The target was a YlbF family regulator from Erysipelotrichia, or possibly one domain of it, with the sequence: MTDLQKSLLTLKEEINNNDLVKEYFRIRNLVEKNEEINSLKKKINDAQVKLSLSMGEQENHSANKKVYEQLVIKYESHPLIANFLSLQIELRVFLQNIADLLE

The starting design was a minibinder of 85 residues: SSSESESEAKALLATANGILLSALSKVLQAFSKEEREKAAEEINEQVEKLKEEVKKSKVPDSVKRRINRIIKVIEEIIDLFGENN

Co-folded model of the target and the binder:
Amino acid sequence: MTDLQKSLLTLKEEINNNDLVKEYFRIRNLVEKNEEINSLKKKINDAQVKLSLSMGEQENHSANKKVYEQLVIKYESHPLIANFLSLQIELRVFLQNIADLLE
Amino acid sequence: SSSESESEAKALLATANGILLSALSKVLQAFSKEEREKAAEEINEQVEKLKEEVKKSKVPDSVKRRINRIIKVIEEIIDLFGENN
Repeated sequence: MTDLQKSLLTLKEEINNNDLVKEYFRIRNLVEKNEEINSLKKKINDAQVKLSLSMGEQENHSANKKVYEQLVIKYESHPLIANFLSLQIELRVFLQNIADLLE
Repeated sequence: SSSESESEAKALLATANGILLSALSKVLQAFSKEEREKAAEEINEQVEKLKEEVKKSKVPDSVKRRINRIIKVIEEIIDLFGENN
């Protein structure tokens, strides 16, 4: 096993033992299993498609945009999603810092 | 170490870093297994294209090694956050 391979294995272990990473996985699992969130995500996806298809019709586009925005607000206000989004931001910074150290 | 080789090195490093940023964004945002697998597939496809471009390139070996390290980090992110968890 090369020195680089050993360093990457140690890195993998350190990431998996990190409390931020553990909390990310815990929350991701709760989000994945939440039926209300999954239903909202499907509605947002459908609304986004409908919004895109209405680009040439001002009145329909405006109405579809309002529906899409209302669904996104409801989704982002969900306590699990708010937590998940916050953890994603912190985790991105953490992982980017680790990537910079390995260069 | 021509100016064309330096310009190519900067382009390849920018591509590698762009894929890393995309992985950090798309993979972490995916919470369903289907979304994680789709994100991982997309990023892996970009990584394979980058690997081919690096093989064809005339950049110095030090640059190739740097890009390969970035690729390994990307692959580790996919392994830890995408396909296996």

The site was largely helical. On the target, a nonpolar surface running from Leu4 and Leu8 through Ile15, Tyr24 and Phe25 to Leu91, Leu95 and Leu102 was bordered by charged residues, including Lys12, Arg28, Glu32, Lys41 and the terminal Glu103. The binder covered it with Leu24 and Leu28 from helix 1, Phe31 from the following loop, and one face of helix 3, while Glu35 and Arg36 of helix 2 formed salt bridges at the edge.

All structures and binding outcomes described here were computed rather than measured. Each design was made from the best so far, termed the incumbent, and compared with it.

Applied to the starting binder, Leu28→Val/Ile70→Val/Phe81→Leu was predicted to be strongly detrimental to binding. Binder Leu28, in helix 1, had rested against target Tyr24, Leu91, Arg92 and Leu95. In helix 3, Phe81 had occupied a patch including target Ile15, Val21, Tyr24 and Phe25, while Ile70 only grazed target Glu103. The new complex could not be modelled reliably, so no replacement contacts could be read. Shrinking three nonpolar side chains together may have left too little complementary surface.

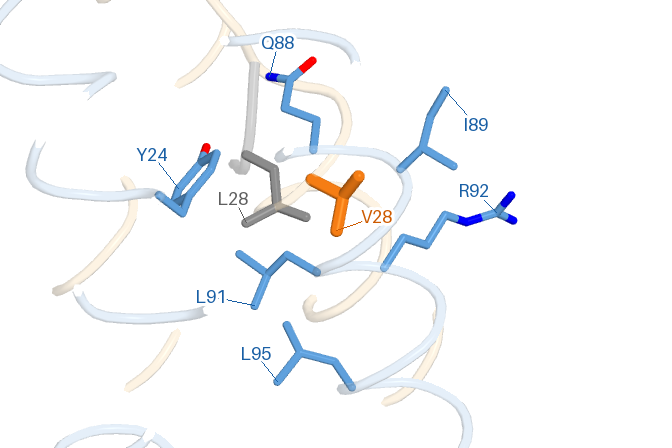
Binder Leu28→Val beside target Tyr24, Leu91, Arg92 and Leu95, with the old side chain in gray, the new one in orange and target residues in blue. These views use one predicted model apiece and draw its polar contacts as dashes; the description keeps to bonds found in a majority of the models.

Introduced into the incumbent, Asn17→Arg/Leu80→Ile produced a gain in predicted binding. In binder helix 1, Asn17 had scarcely reached target Glu103, whereas the longer, positive arginine formed a salt bridge with it. In helix 3, Ile80 kept the leucine's contact with target Ile15 but not with Lys12, and binder Val73 gained contact with target Leu102. The charge pair was a plausible source of the gain, though it was not isolated. Both substitutions were carried forward.

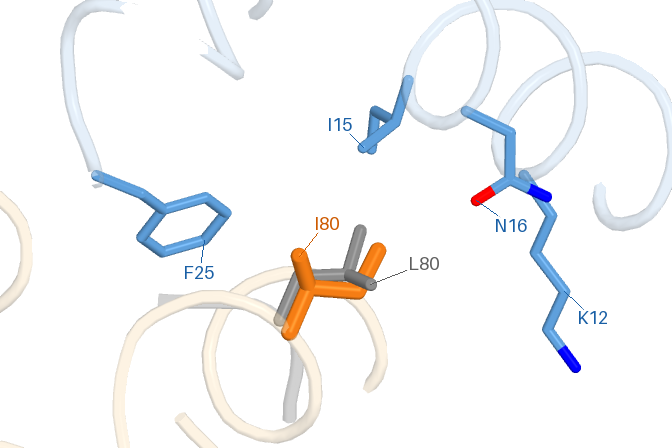
Binder Leu80→Ile near target Lys12, Ile15, Asn16 and Phe25.

With Arg69→Gln/Glu76→Gln introduced into helix 3, the binder's modelled affinity was compromised. Arg69 had lain against target Leu4 and hydrogen-bonded to the backbone of Leu102, and the shorter glutamine only brushed them. Gln76 exchanged the glutamate's packing against target Leu11 and Lys12 for a hydrogen bond to the Leu8 backbone. Binder Val73 also left target Ala99, suggesting that the helix sat less snugly. The pair was discarded.

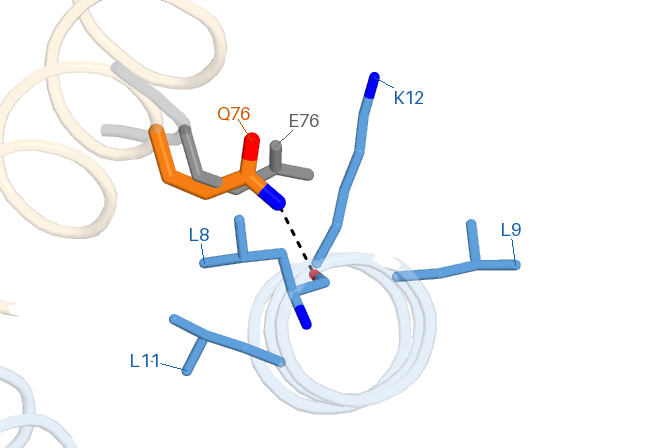
Binder Glu76→Gln near target Leu8, Leu11 and Lys12.

Leu28→Phe/Gln29→Asn/Phe31→Leu was predicted to be highly detrimental. Binder Phe28 spread onto target Gln88 and Leu95 but lost the backbone hydrogen bond to Tyr24, and Asn29 remained as marginal as the glutamine. In the binder loop, Leu31 abandoned target Arg28, Val31, Glu32 and Phe84 for Tyr75 and a backbone hydrogen bond to Lys41. Binder Lys33 also lost its bond to target Glu32. The bulkier residue at 28 may have displaced this segment, and the incumbent stood.

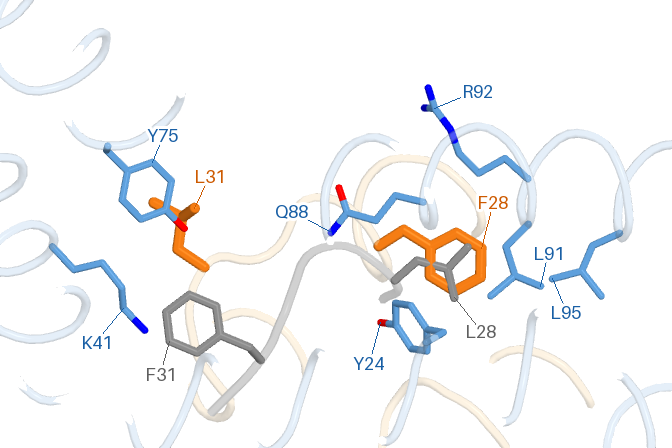
Binder Leu28→Phe/Phe31→Leu among target Tyr24, Lys41, Tyr75, Gln88 and Leu91.

In the incumbent, Val27→Ala/Phe31→Tyr produced no net change in computed binding. Binder position 27, in helix 1, only skimmed target Tyr24 with either side chain. Tyr31 met target Arg28, Val31, Glu32 and Phe84 just as the phenylalanine had, and its hydroxyl added no hydrogen bond to the target. Neither substitution was kept.

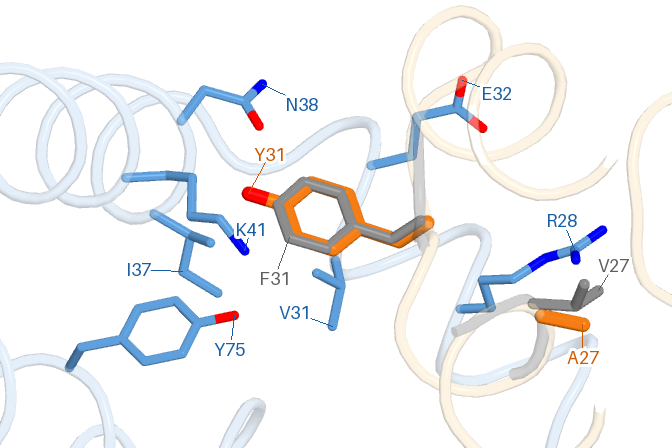
Binder Phe31→Tyr/Val27→Ala, with target Arg28, Val31, Glu32 and Lys41.

Introduced into the binder, Phe31→Thr/Val73→Phe gave an improved predicted affinity. The small, polar Thr31 gave up target Arg28 and Glu32, but retained Val31 and Phe84 and hydrogen-bonded to Lys41 through both side chain and backbone. In helix 3, Val73 had reached only target Ala99 and Leu102, whereas the phenylalanine also engaged Leu11, Leu95 and Ile98, apparently filling a hydrophobic pocket. Binder Ile77 joined it against target Leu95. Either substitution could have contributed, and both entered the incumbent.

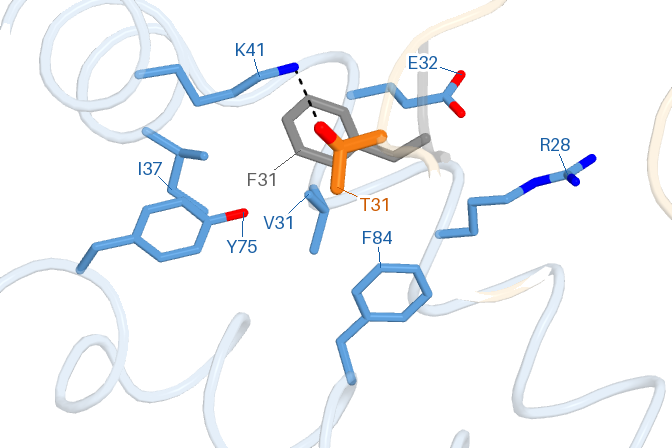
Binder Phe31→Thr near target Val31, Glu32, Lys41 and Phe84.

Applied to this binder, Arg17→His/Ser32→Lys/Asp79→Gln was predicted to be detrimental. His17 still hydrogen-bonded to target Glu103, but the salt bridge was gone, as was the one between Asp79 of binder helix 3 and target Lys12. In the binder loop, Lys32 found a hydrogen bond to target Asn38 that the serine had lacked, while neighbouring Thr31 loosened its hold on target Lys41. The new neutral hydrogen bonds apparently did not make up for the lost charge pairs, and the design was set aside.

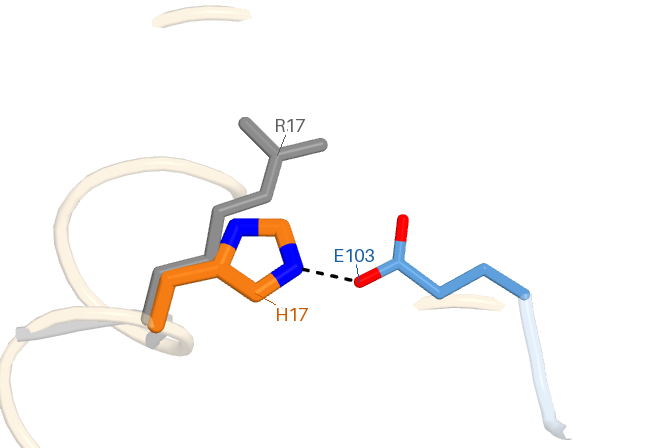
Binder Arg17→His beside target Glu103.

Introduced into the incumbent, Lys51→Glu/Ile70→Leu/Glu76→Leu produced a gain in modelled binding. Binder position 51, in helix 2, had no persistent contact with the target before or after, and Leu70 lay against target Glu103 as the isoleucine had. Glu76 had contacted target Leu8 and Lys12, hydrogen-bonding to the latter's backbone, whereas Leu76 settled against Leu11 and Lys12. A leucine should suit target Leu11 and the aliphatic stem of a lysine, making this the likeliest, though unproven, cause. All three were carried forward.

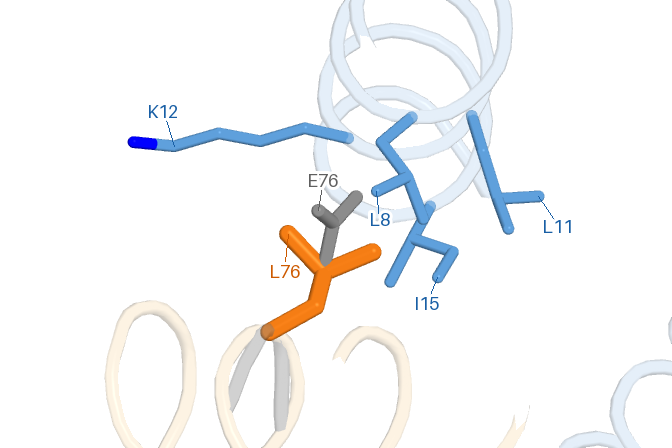
Binder Glu76→Leu near target Leu8, Leu11, Lys12 and Ile15.

Under Ser25→Arg/Ile77→Phe, the binder's predicted affinity was conserved. Position 25, in helix 1, stayed on the fringe of target Arg92 despite its new length and charge. In helix 3, Phe77 contacted target Leu95 as the isoleucine had, so the added bulk found no further partner. The incumbent was retained.

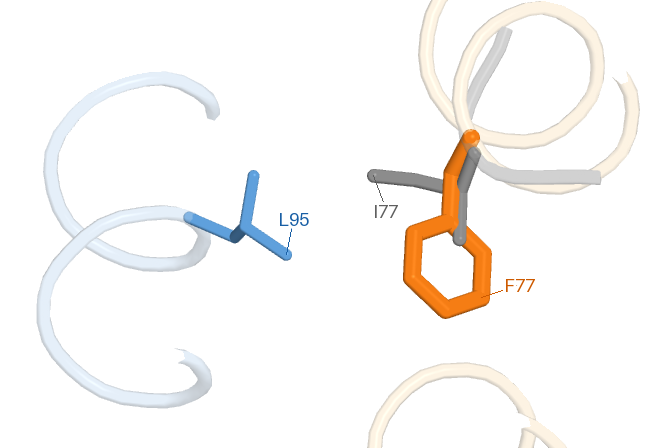
Binder Ile77→Phe beside target Leu95.

Arg66→Lys/Phe81→Val/Asn85→Gln was predicted to be neutral for binding. In binder helix 3, Lys66 touched target Glu103 without the arginine's salt bridge. Val81 kept the backbone hydrogen bond to target Arg28 but shed all the ring's packing against Ile15, Val21, Tyr24, Phe25, Leu91 and Leu95. The binder's terminal residue 85 stayed peripheral, and its Asp79 lost the bridge to target Lys12. The contacts did not explain why so much could be lost at no evident cost. The design was not adopted.

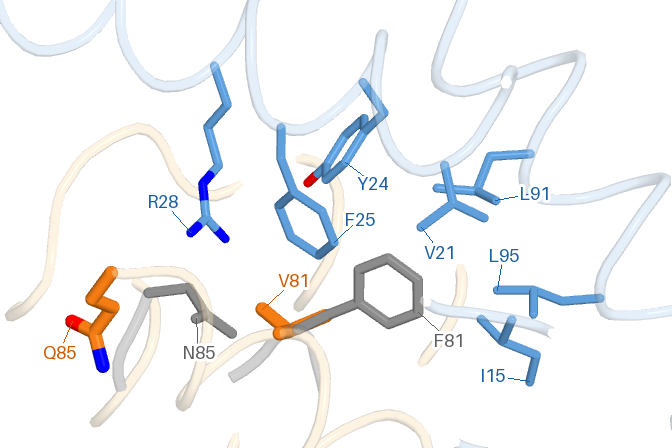
Binder Phe81→Val/Asn85→Gln near target Ile15, Tyr24, Phe25, Arg28 and Leu95.

In the incumbent, Arg66→Lys/Asp79→Glu produced no net change in computed binding. Binder Lys66 again met target Glu103 without a salt bridge, suggesting that this bridge was dispensable. Binder Glu79 preserved the aspartate's pairing with target Lys12, so either acid appeared to serve. The incumbent remained in place.

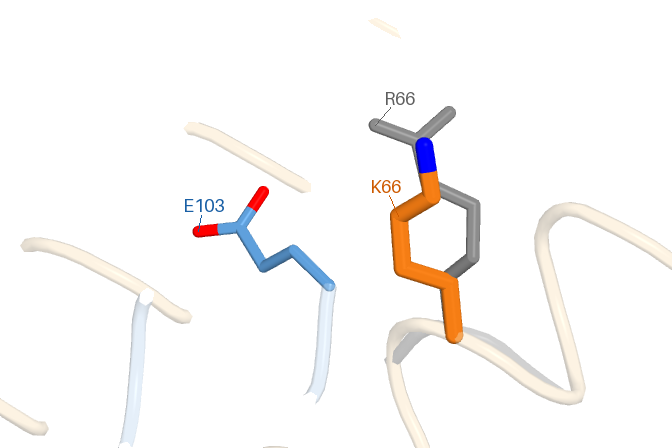
Binder Arg66→Lys beside target Glu103.

Introduced into the binder, Leu24→Arg/Phe73→Asn/Ile77→Thr gave a compromised predicted affinity. In helix 1, Arg24 lost the leucine's contact with target Arg92 but hydrogen-bonded to Gln96 and the Leu95 backbone. Asn73 retained only target Leu102 from the phenylalanine's pocket, and Thr77 withdrew from target Leu95. Smaller, polar side chains were probably a poor match for this hydrophobic centre, and the design was dropped.

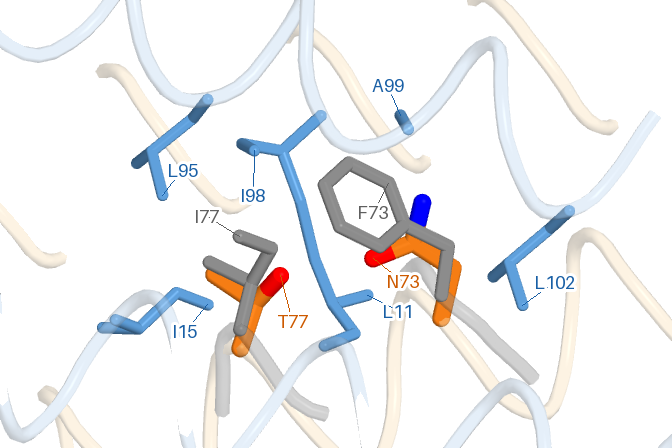
Binder Phe73→Asn/Ile77→Thr near target Leu11, Leu95, Ile98, Ala99 and Leu102.

Applied to the incumbent, Leu24→Phe/Phe73→Lys was predicted to be severely detrimental. Binder Phe24 preserved the leucine's contacts with target Arg92, Leu95 and Gln96. Lys73, however, replaced all of the ring's packing with a hydrogen bond to the backbone of target Ala99, and binder Arg66, Arg69 and Leu70 lost their interactions with target Leu102 and Glu103. A charge facing the nonpolar pocket probably unseated this part of helix 3. Neither substitution was kept.

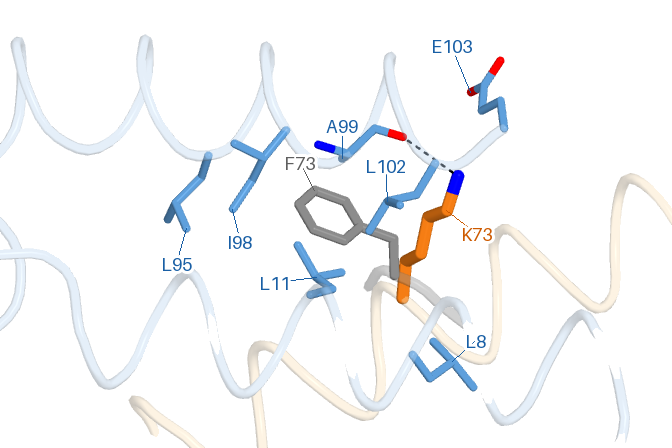
Binder Phe73→Lys near target Leu11, Leu95, Ile98, Ala99 and Leu102.

Introduced into the incumbent, Arg69→Phe/Leu76→Lys produced a loss in modelled binding. Binder Phe69 lay against target Leu102 and Glu103 but could not donate the arginine's hydrogen bond to the Leu102 backbone. Binder Lys76 moved from target Leu11 to Leu8 and stayed beside Lys12, where like charges may have repelled. Binder Phe73 also lost target Leu102, and the pair was rejected.

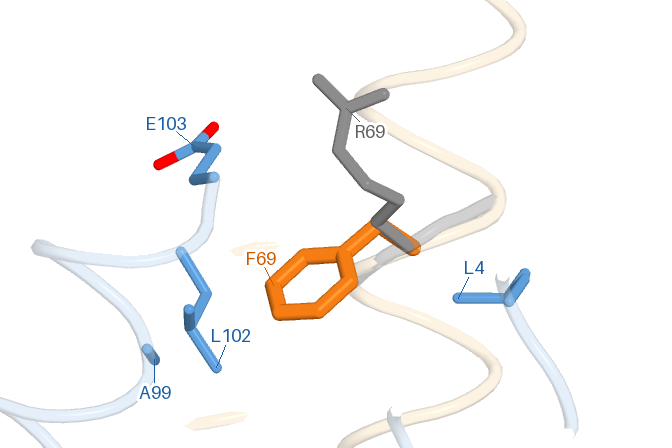
Binder Arg69→Phe near target Leu4, Leu102 and Glu103.

With Leu28→Met/Ile77→Trp, the binder's expected affinity was compromised. Met28 kept the leucine's contacts with target Tyr24 and Leu91 and added Gln88, while Trp77 still met only target Leu95. Binder Phe81 lost target Leu91, which hinted at crowding by the larger side chains, but the contacts offered no firm explanation. The incumbent stood.

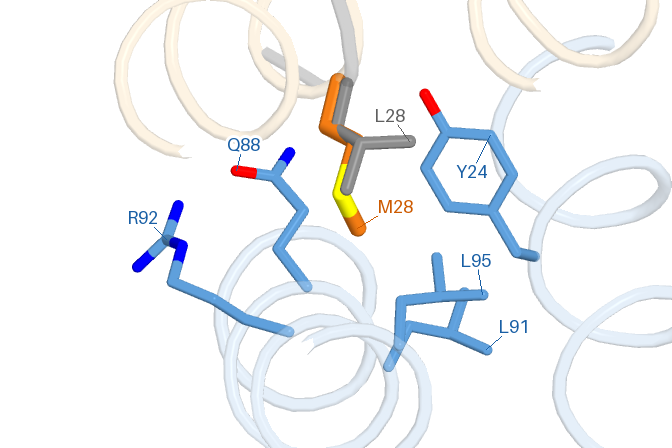
Binder Leu28→Met near target Tyr24, Gln88, Leu91 and Leu95.

Arg17→Asn/Thr31→Phe/Phe73→Ile was predicted to be detrimental to binding. The first two substitutions restored the binder's starting residues, removing the salt bridge to target Glu103 and the hydrogen bonds to target Lys41, although Phe31 packed well and binder Lys33 regained its bond to target Glu32. Binder Ile73, like the original valine, reached only target Ala99 and Leu102. The loss was consistent with the earlier gains at these positions without separating their shares, and the design was discarded.

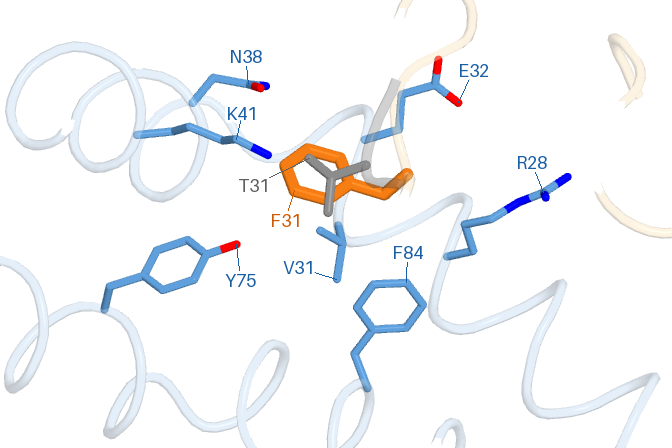
Binder Thr31→Phe near target Val31, Glu32, Lys41 and Phe84.

In the incumbent, Leu28→Phe/Asn68→Pro/Leu76→Ala produced a loss in computed binding. Binder Phe28 added contacts with target Gln88 and Leu95, and binder Arg17 gained a bridge to target Asp100. However, Ala76 was too short to reach target Leu11, and Pro68, which lost the asparagine's faint contact with target Leu4, placed a helix-breaking residue within helix 3. Any of the three could have been responsible, and none was retained.

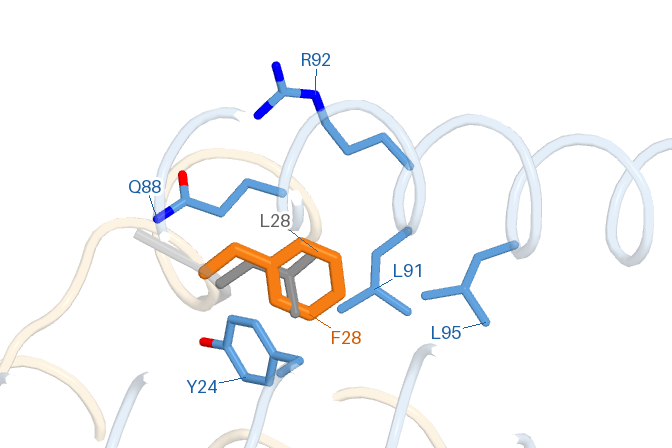
Binder Leu28→Phe near target Tyr24, Gln88, Leu91 and Leu95.

Introduced into the binder, Leu13→Gln/Leu28→Tyr/Ile77→Val gave a reduced predicted affinity. In helix 1, Gln13 hydrogen-bonded to target Glu103, which the leucine had hardly reached. Tyr28 traded packing against target Tyr24 for Gln88, and Val77 fell short of target Leu95. Binder Arg17 again bridged to target Asp100, while Arg66 lost its bridge to target Glu103. The added polar contacts apparently did not offset the poorer central packing, and the design was set aside.

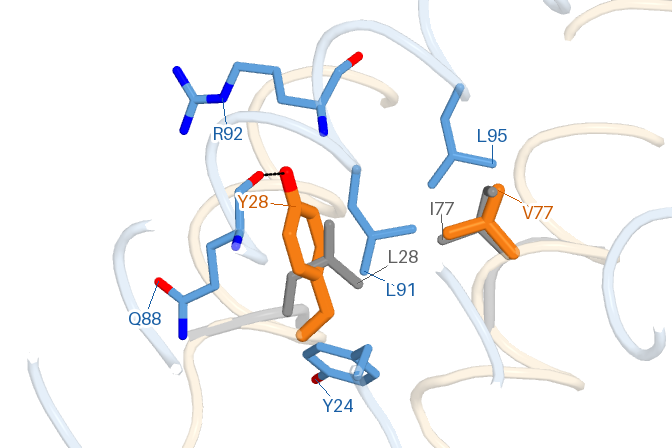
Binder Leu28→Tyr/Ile77→Val near target Tyr24, Gln88, Leu91 and Leu95.

The best design overall thus carried Asn17→Arg/Phe31→Thr/Lys51→Glu/Ile70→Leu/Val73→Phe/Glu76→Leu/Leu80→Ile. Its interface was modelled with confidence, and it was predicted to bind far better than the starting design.

Its sequence was: SSSESESEAKALLATARGILLSALSKVLQATSKEEREKAAEEINEQVEKLEEEVKKSKVPDSVKRRINRLIKFIELIIDIFGENN

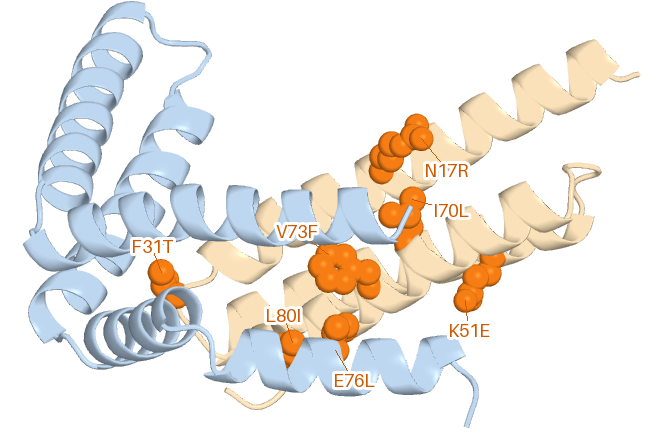
The whole final complex, with the target in pale blue, the binder in pale orange and the side chains that differ from the start as orange spheres.

Taken together, the predictions favored a hydrophobic centre with complementary polar groups at its rim, although every substitution was tested alongside others. At the centre they favored a large aromatic residue at binder position 73, facing target Leu11, Leu95, Ile98, Ala99 and Leu102, with leucine at 76 against target Leu11 and Lys12. Position 77 suited isoleucine or phenylalanine, both able to reach target Leu95. Leucines at binder 24 and 28 covered the surface around target Tyr24, Leu91 and Leu95, and every design replacing either fared worse. Binder Ile80 and Phe81 covered target Ile15 and Phe25, though one design tolerated valine at 81.

At the rim, the predictions favored arginine at binder 17 for target Glu103, arginine at 69 for the target Leu102 backbone, threonine at 31 for target Lys41, and an acid at 79 for target Lys12, although that last bridge was once lost without evident cost. The salt bridges from binder Glu35 and Arg36 persisted but were never tested. The changes to avoid were those seen in designs with weaker predicted binding: smaller or charged residues at binder 73, lysine or alanine at 76, short side chains at 77, extra bulk at 28, and hydrogen bonds gained at the expense of nonpolar packing.